# Designing a Minibinder for a Haloferacales Ester Cyclase

A tryptophan on a loop is the landmark of this binding site. Around it lie methionines, leucine, valine and prolines, and nearby comes a run of arginines. A binder here has to satisfy both a greasy surface and a positively charged one. The target is an ester cyclase from Haloferacales, and the binder is a 77-residue minibinder. Both the structures and the changes in binding described here are a computer model's predictions; nobody has observed them in an experiment.

Target sequence: MASESIAPTTENVELCRRYVEDFINTGDRAVAADTLHTDVVSHQLGVDEVREGRDVLVDQLLAFRDAVPNWHMTIEDTLAQDDRVMFRMTTRGTPQKAYWNLVPTGKSFEQPTFFVFRVEDDRIVEQWNMVNLMGIARDLGMMPPGPRVIAKMIAHRIRSRLR

Starting binder sequence: FLFFANDDAGDDDVQKGDKIMLNLRIEYYQETVAEFHHYLHHGHDDDDGDDTTRRYIAKLKWLKLSIKIAKSLVNWR

Predicted structure:
Amino acid sequence: MASESIAPTTENVELCRRYVEDFINTGDRAVAADTLHTDVVSHQLGVDEVREGRDVLVDQLLAFRDAVPNWHMTIEDTLAQDDRVMFRMTTRGTPQKAYWNLVPTGKSFEQPTFFVFRVEDDRIVEQWNMVNLMGIARDLGMMPPGPRVIAKMIAHRIRSRLR
Amino acid sequence: FLFFANDDAGDDDVQKGDKIMLNLRIEYYQETVAEFHHYLHHGHDDDDGDDTTRRYIAKLKWLKLSIKIAKSLVNWR
């Protein structure tokens, strides 16, 4: 029985679960400070973007929560080995504000997402995520856009220039 | 669209989001072309009046227009 070797993997899963459930789903900055390394690197694979630094990543995620206040990720499956944790999740939300080129349509998105975390010294030091961005756009009625969605996109752009 | 934003000024973030959405529409168009091509070559070749063919053609025309509008919005700065 390998009883003593289970604790590090279990601790890594609990850390990443706390990050998702107690920061992403709640917006609690204190939890982000407790779970993310200061120099965390976030790879947003679907858009080929890299975010470096805890403050940058936290600010990005809180800005999204402001636009999508009911944003929620549900952990569906967990796999962990060595310093890696992987979640298959369902991401859900109903945009309430125009944010960048996202316009509220009254519709909700519900799509799978995958996160992989690398944990070092009880902190997330690196993460990779993939989200079904096309599926989200379809759920929101933005793909293909109807005439009303196009009108809302234009109106949002006009409003953003007048502010 | 948090995944598209960066640390630059807010106008730059809006521009990047507009470009990402444009690329998604182009990708969706290309997928629709591939679906239509597959439909035409693997199951239906007798349809001058086929509602499915007309629906694909109308969808593709609308998608082209929506991409033209999206390109205009990206350049409207």
């Amino acid at each position: 029985m390998a009883s003593e070797s289970i604790a590090p993997t279990t601790e890594n899963v609990e850390l990443c679960r706390r990050y998702v459930e107690d920061f992403i789903n709640t917006g609690d900055r204190a939890v982000a400070a407790d779970t993310l390394h200061t120099d965390v690197v976030s790879h947003q694979l679907g858009v080929d973007e890299v975010r470096e630094g805890r403050d940058v990543l936290v600010d990005q995620l809180l800005a999204f929560r402001d636009a999508v206040p009911n944003w929620h990720m549900t952990i569906e499956d967990t796999l962990a080995q060595d310093d890696r944790v992987m979640f298959r999740m369902t991401t859900r939300g109903t945009p309430q504000k125009a944010y960048w080129n996202l316009v509220p349509t009254g519709k909700s998105f519900e799509q799978p997402t995958f996160f992989v975390f690398r944990v070092e010294d009880d902190r997330i030091v690196e993460q990779w995520n993939m989200v079904n961005l096309m599926g989200i756009a379809r759920d929101l009625g933005m793909m293909p856009p109807g005439p009303r969605v196009i009108a809302k996109m234009i109106a949002h752009r006009i409003r953003s220039r007048l502010r | 669209f948090l995944f598209f934003a960066n640390d630059d000024a807010g106008d730059d973030d809006v521009q990047k989001g507009d470009k990402i959405m444009l690329n998604l529409r182009i990708e969706y168009y290309q997928e629709t072309v591939a679906e239509f091509h597959h439909y035409l070559h693997h199951g239906h070749d007798d349809d001058d009046g086929d509602d499915t063919t007309r629906r694909y053609i109308a969808k593709l025309k609308w998608l082209k227009l929506s991409i033209k509008i999206a390109k205009s919005l990206v350049n409207w700065r």

The landmark is the target's Trp100. In the starting model, binder residues Asp13 and Val14 pack against it from helix 1. Further along that helix, Leu24 and Tyr28 cover target Leu133 and Met134, while Asp18 forms a salt bridge with target Arg157. Helix 2 contributes Trp62, which lies over target Pro145, Gly146, Pro147 and Ile150, and Leu73, which packs on target Ile154 and Arg157. This design is the first reference. Each mutant is compared with the current reference and replaces it only if predicted to be better.

## Val for Phe3, Glu for Lys16, Leu for Asp18, Arg for Trp62

Are valine in place of Phe3, glutamate in place of Lys16, leucine in place of Asp18 and arginine in place of Trp62 harmful or helpful together? Harmful, apparently: the mutant is predicted to bind worse, and the reference stays. In the reference, Phe3 packs on target Gln44, Lys16 lightly touches target Glu49, Asp18 pairs with Arg157, and Trp62 covers the proline patch. The mutant's model is too uncertain to show new contacts. Glu16 would bring negative charge towards Glu49, which may contribute, but four substitutions made together cannot be separated.

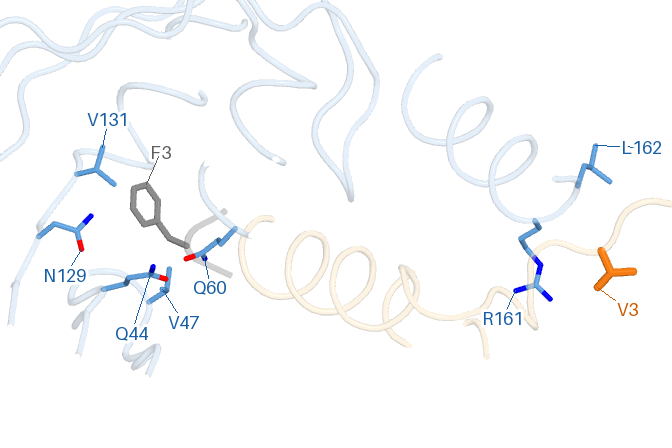
Valine in place of binder Phe3, laid onto the earlier design's pose, near target Gln44, Val47 and Gln60 (old side chain gray, new one orange, target residues blue). Here and below, any dashes link polar atoms that lie close in one sampled model; the text goes by what most predictions agree on, which may be fewer bonds.

## Phe for Leu2

Is phenylalanine in place of Leu2, in the binder's first loop, likely to strengthen binding? No, it is probably neutral, and the reference stays. Leu2 packs on target Leu61, and its backbone hydrogen-bonds to target Gln60. Phe2 packs on target Ile136 instead, while binder Trp76 gains contact with target Arg161. One nonpolar contact replaces another, which may be why the prediction hardly moves.

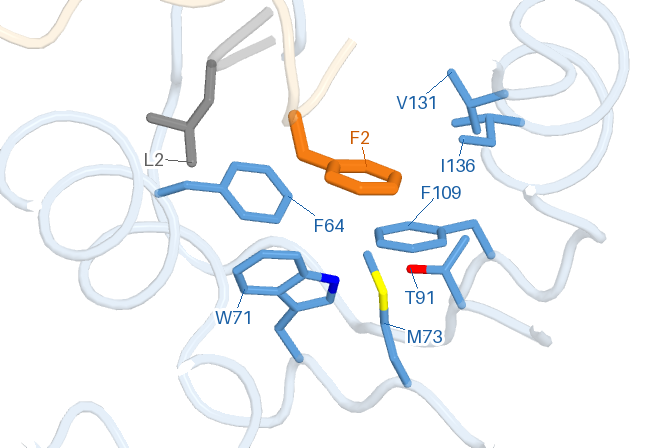
Phenylalanine in place of binder Leu2, with target Phe64, Trp71 and Ile136 among the residues drawn.

## Arg for Glu27

Would you expect arginine in place of Glu27, on helix 1, to loosen this binder's hold on the target? No, the predicted hold is about unchanged, so the reference stays. Both side chains pack on target Met134. The pose shifts, costing binder Glu31 its salt bridge with target Arg138, while Trp76 gains packing on Arg161. Both side chains are long enough to lie along the methionine, which perhaps matters more here than their charge.

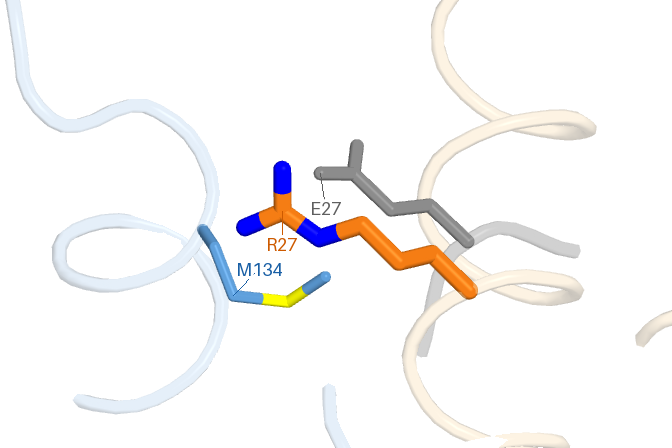
Arginine in place of binder Glu27, beside target Met134.

## Tyr for Ala5

Is the mutant with tyrosine in place of Ala5 a poorer binder of the target than the reference? No, it is predicted to be about equivalent, and the reference is kept. Ala5, in the first loop, only brushes target Gln60 and Trp100. Tyr5 packs properly on Trp100, and its backbone hydrogen-bonds to target Tyr99. Elsewhere, Trp62 loses its packing on Pro145, a loss that may offset the aromatic gain.

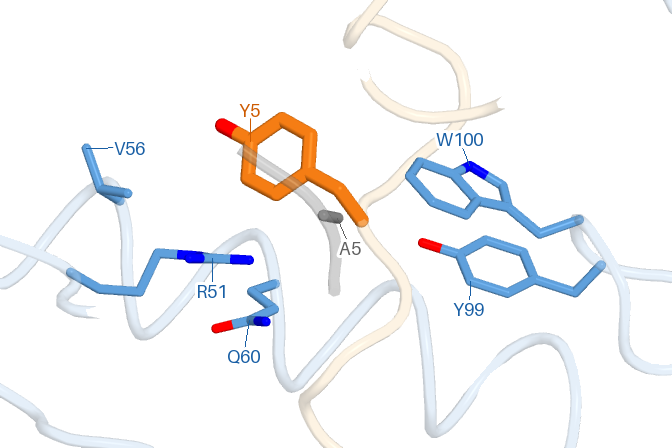
Tyrosine in place of binder Ala5, near target Gln60, Tyr99 and Trp100.

## Val for Ala5, Phe for Ile20, Phe for Met21, Leu for Glu27

Could valine in place of Ala5, phenylalanine in place of both Ile20 and Met21, and leucine in place of Glu27 give the binder a tighter hold on the target? No, a looser hold is predicted, and the reference stays. Three of these positions are on helix 1. There Ile20 packs on target Val47, Met21 sits lightly by target Asn101, Met142 and Met143, and Glu27 lies on Met134. No reliable model shows what replaces those contacts. Two bulky rings side by side may crowd the helix against the target, though the group cannot be untangled.

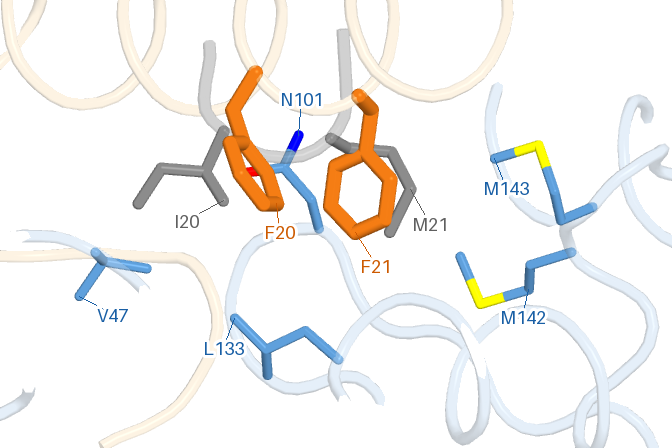
Phenylalanine in place of binder Ile20 and Met21, near target Val47, Asn101, Leu133, Met142 and Met143.

## Phe for Leu2, Tyr for Ala5, Asp for Asn6, His for Gly43

Are phenylalanine in place of Leu2, tyrosine in place of Ala5, aspartate in place of Asn6 and histidine in place of Gly43 harmful or helpful? Neither, apparently: predicted binding stays about the same, as does the reference. None of the four new residues, all in loops, holds a steady target contact. The pose shifts. Asp18 and Glu31 lose their salt bridges with Arg157 and Arg138, and Arg25 leaves Pro145. Meanwhile, helix 2 gains packing: Leu63 on Pro145, Leu65 on Ile150 and Ser66 on target Met153. Losses and gains plausibly balance.

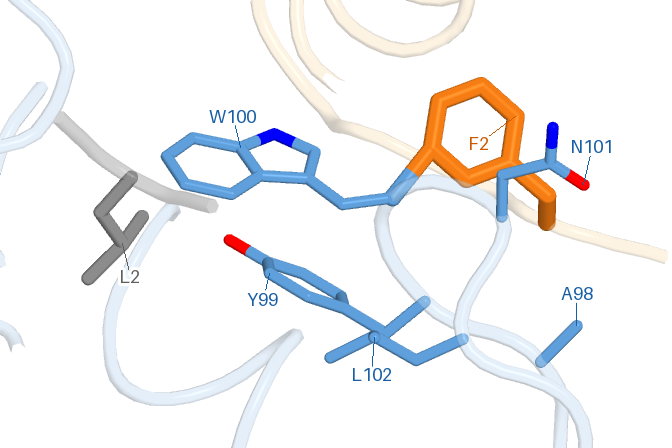
Phenylalanine in place of binder Leu2, with the old binder laid onto the new pose, near target Ala98, Tyr99 and Trp100.

## Ala for Arg25

Is alanine in place of Arg25, on helix 1, likely to strengthen binding? Yes, likely, and this mutant becomes the reference. The result is surprising on contacts alone. The Arg25 side chain hydrogen-bonds to the backbone of Met142 and packs on Met143, Pro145 and Met153; Ala25 barely reaches Met143. Binder Met21 now packs on Met153, though Ser66 leaves Pro145. Perhaps a charged side chain pays a price for sitting among so many nonpolar ones.

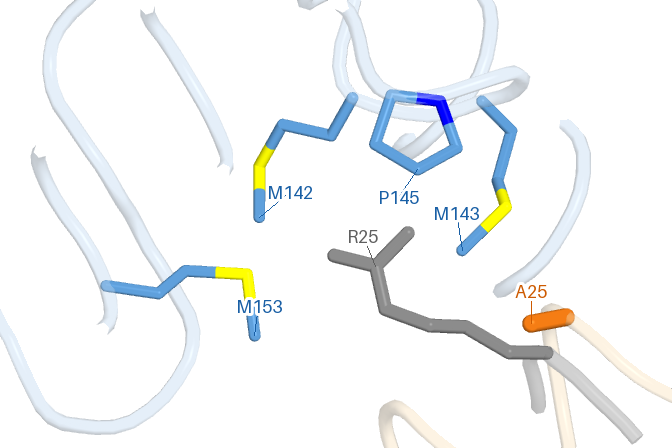
Alanine in place of binder Arg25, near target Met142, Met143, Pro145 and Met153.

## Ile for Ala25

Would you expect isoleucine in place of Ala25 to loosen this binder's hold on the target? No, it is predicted to tighten it by a large margin, and Ile25 is carried forward. Where Ala25 scarcely touches Met143, Ile25 packs on both Met143 and Pro145. Binder Phe3 and Ala5 also gain packing on Trp100, and Ile69 on Ile154. A larger nonpolar side chain likely suits this nonpolar pocket, filling space that alanine leaves open.

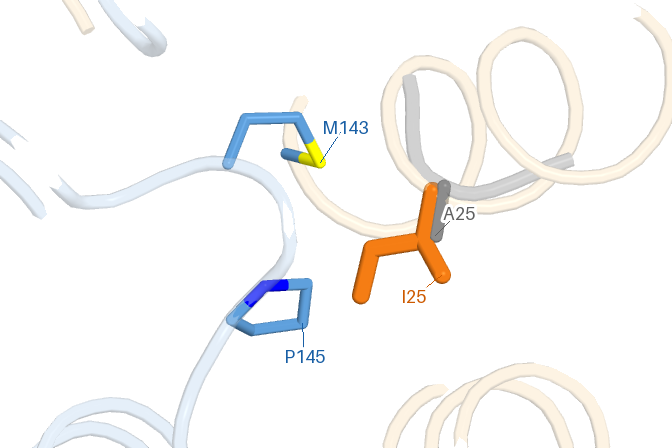
Isoleucine in place of binder Ala25, against target Met143 and Pro145.

## Met for Phe4

Is the mutant with methionine in place of Phe4 a poorer binder of the target than the reference? No, the model rates it about equal, and the reference stays. Phe4, in the first loop, packs on target Gln44 and Phe64. Met4 keeps no steady contact, and Ala5 loses Trp100. The contacts suggest a loss that the prediction does not show, so they leave this result unexplained.

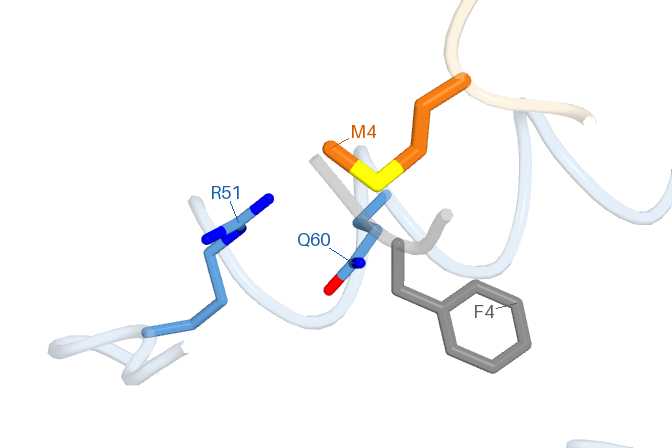
Methionine in place of binder Phe4, with the old binder laid onto the new pose, near target Arg51 and Gln60.

## Leu for Phe3

Could leucine in place of Phe3 give the binder a tighter hold on the target? No, the predicted hold stays similar, and so does the reference. Phe3 packs on Trp100, whereas Leu3 packs on Leu133. Binder Arg77 also no longer sits close to the like-charged Arg161. Again, one nonpolar contact seems to stand in for another.

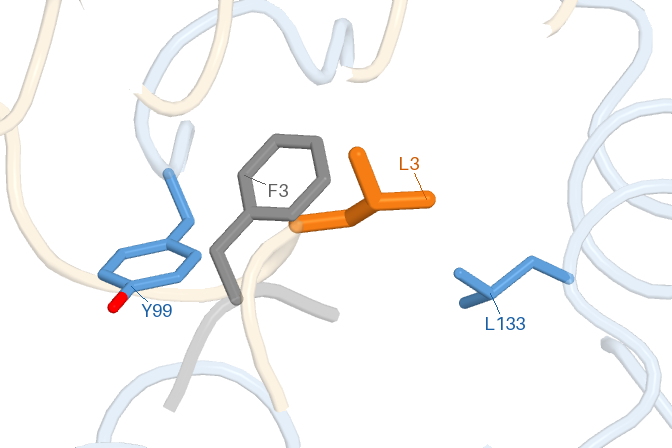
Leucine in place of binder Phe3, with the old binder laid onto the new pose, near target Tyr99 and Leu133.

## Arg for Asp7, Ser for Asp11, Asp for Trp62, Trp for Ile69

Are arginine in place of Asp7, serine in place of Asp11, aspartate in place of Trp62 and tryptophan in place of Ile69 harmful or helpful? Harmful, apparently, and by a large predicted margin; the reference stays. In it, Asp11 forms a salt bridge with Arg157 and a hydrogen bond to target Ser160. Trp62 hydrogen-bonds through its side chain to the backbone of Pro145 and packs on Gly146, Pro147 and Ile150. Ile69 packs on Ile150 and Ile154, while Asp7 has no steady contact. The mutant has no trustworthy pose. Small, charged Asp62 is probably a poor substitute for a broad aromatic, but the shares of blame are unknown.

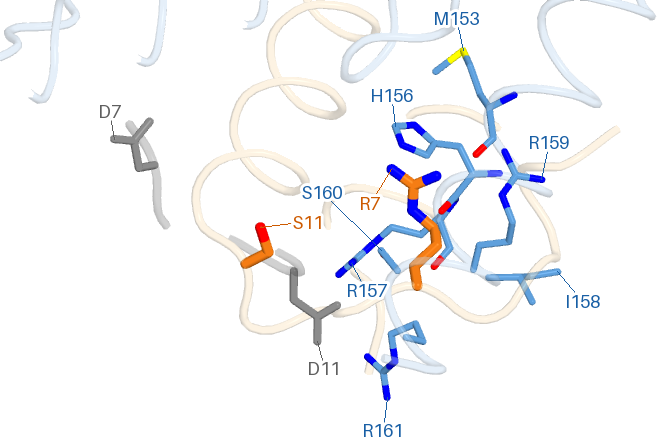
Arginine in place of binder Asp7 and serine in place of Asp11, laid onto the earlier design's pose, near target His156, Arg157, Ser160 and Arg161.

## Trp for Ala5, Val for Ser66, Leu for Ile69, Gly for Leu73

Are tryptophan in place of Ala5, valine in place of Ser66, leucine in place of Ile69 and glycine in place of Leu73 likely to strengthen binding? No, together they probably weaken it greatly, and the reference stays. Trp5 does gain packing on Asn101 and target His156, plus a hydrogen bond to His156, and Val66 packs on Ile150. But Leu69 and Gly73 barely touch Arg157, where Ile69 held Ile150 and Ile154, and Leu73 held Met153, Ile154 and Arg157. The pose shifts, and Asp11 loses its contacts with Arg157 and Ser160. Glycine has no side chain to pack, a likely part of the loss, though not a proven one.

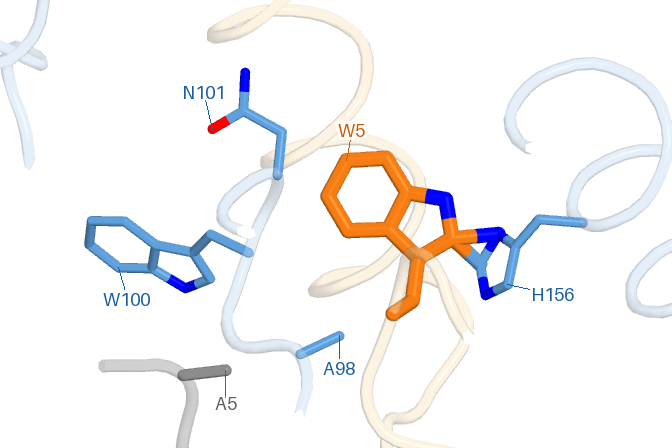
Tryptophan in place of binder Ala5, with the old binder laid onto the new pose, near target Trp100, Asn101 and His156.

## Thr for Leu2, Trp for Ala5, Ala for Asp11, His for Asp18

Would you expect threonine in place of Leu2, tryptophan in place of Ala5, alanine in place of Asp11 and histidine in place of Asp18 to loosen this binder's hold on the target? No, the predicted hold is about unchanged, and the reference remains. Thr2 and Trp5 find no steady contact, and Phe3 leaves Trp100. Asp11's salt bridge gives way to a backbone hydrogen bond from Ala11 to Arg157. Asp18, which bonded to Asn101 and Arg157, becomes His18 packing on Met153 and Arg157. That new packing may help compensate for the lost charge pairs.

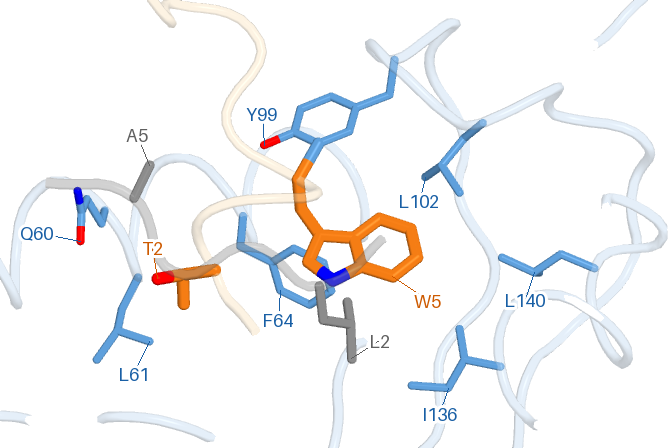
Tryptophan in place of binder Ala5 and threonine in place of Leu2, with the old binder laid onto the new pose, near target Gln60, Leu61, Phe64 and Tyr99.

## Gly for Phe1, Pro for Ala5, Leu for Asp18, Gln for Glu27

Is the mutant with glycine in place of Phe1, proline in place of Ala5, leucine in place of Asp18 and glutamine in place of Glu27 a poorer binder of the target than the reference? No, it is predicted to be a better binder, and all four substitutions are carried forward. Position 1 has no steady contact either way. Pro5 packs on target Lys97 rather than Trp100, Leu18 packs on Met153 and Arg157, and Gln27 stays on Met134. As the pose shifts, binder Asn6 packs on Ala98 and hydrogen-bonds to its backbone, and Asp11 adds a salt bridge with Arg161. Nonpolar Leu18 beside Met153 may help, but no single substitution earns the credit.

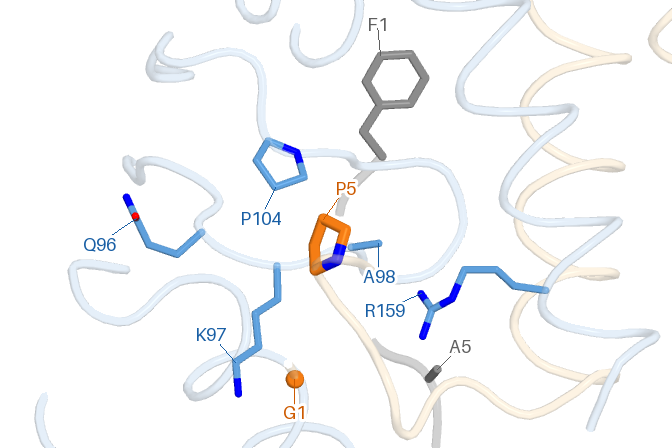
Glycine in place of binder Phe1 and proline in place of Ala5, with the old binder laid onto the new pose, near target Lys97, Ala98 and Pro104.

## Ala for Pro5, Met for Ile20, Lys for Leu63, Val for Ser66

Could alanine in place of Pro5, methionine in place of Ile20, lysine in place of Leu63 and valine in place of Ser66 give the binder a tighter hold on the target? No, a much looser hold is predicted, and the reference stays. Ala5 loses Lys97, and Asn6 loses both its contacts with Ala98. Met20 keeps Val47 and Trp100, swapping Asn101 for Leu133. Lys63 gives up light touches on target Pro144 and Pro145, while Val66 packs on Pro145. Lysine's charge probably sits badly beside prolines, but the four changes remain entangled.

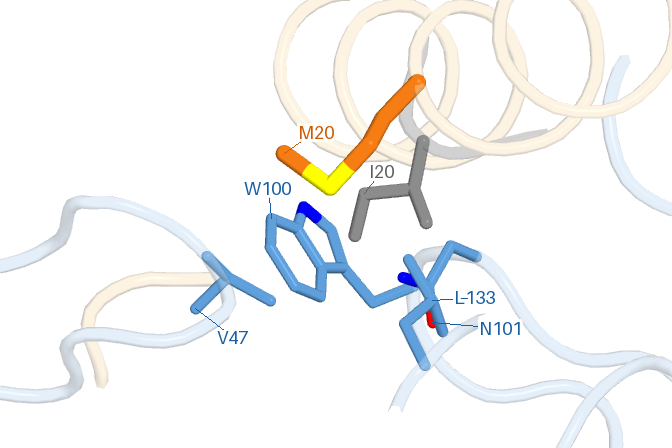
Methionine in place of binder Ile20, near target Val47, Trp100, Asn101 and Leu133.

## Lys for Leu24

Is lysine in place of Leu24, on helix 1, harmful or helpful? Harmful, apparently, with a large predicted loss, and the reference stays. Leu24 packs on Leu133 and Met134; the model for Lys24 is too uncertain to show where it goes. This substitution stands alone, so the predicted loss belongs to it. The likely reason is a positive charge replacing a nonpolar side chain on a nonpolar surface.

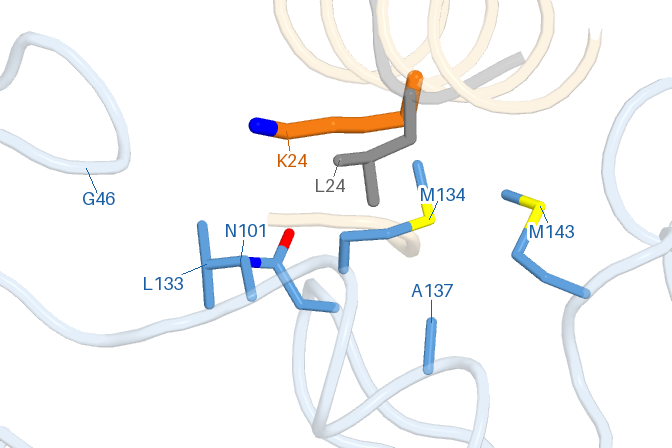
Lysine in place of binder Leu24, near target Leu133, Met134, Ala137 and Met143.

## The best design

The overall best is the mutant that brought in Gly1, Pro5, Leu18 and Gln27 on top of Ile25. It is predicted to bind far better than the starting design.

Final binder sequence: GLFFPNDDAGDDDVQKGLKIMLNLIIQYYQETVAEFHHYLHHGHDDDDGDDTTRRYIAKLKWLKLSIKIAKSLVNWR

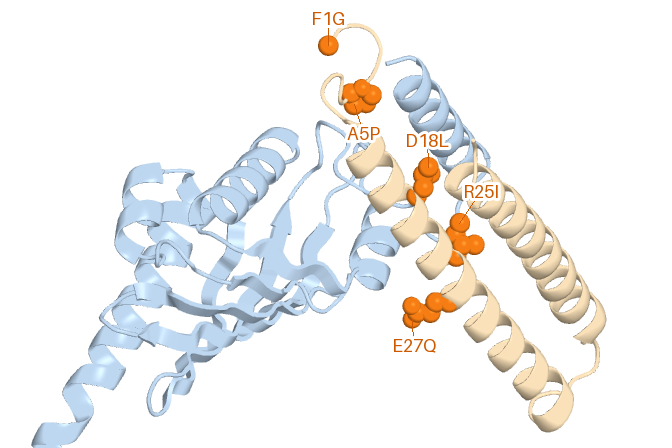
The whole final complex, with the target pale blue, the binder pale orange, and the side chains that differ from the start shown as orange spheres.

## What this target wants from a binder

The predictions favor a nonpolar face on the middle of helix 1. The clearest evidence is at position 25, where alanine improves on arginine and isoleucine improves greatly on alanine, against Met143 and Pro145. Leucine at 24 belongs on Leu133 and Met134, and lysine there is to be avoided. Leucine at 18 fits beside Met153 and Arg157, though it appears in both a losing and a winning group.

On helix 2, the predictions favor keeping Trp62 over the Pro145 to Ile150 patch, with Ile69 and Leu73 packed on Ile154. Replacing these appears only in losing groups, so the case is suggestive. Charged residues at 62 look especially unpromising.

Acidic Asp11 and Glu31 suit the target's arginines, Arg157 and Arg161 for the first and Arg138 for the second. Yet mutants lacking one of these salt bridges can still match the reference, so they look useful rather than essential. Position 27 accepts glutamate, arginine or glutamine over Met134. The first loop is forgiving: single changes at positions 2 to 5 leave predicted binding about level. Proline at 5, with Asn6 reaching Ala98, belongs to the best design, but its own share is unresolved.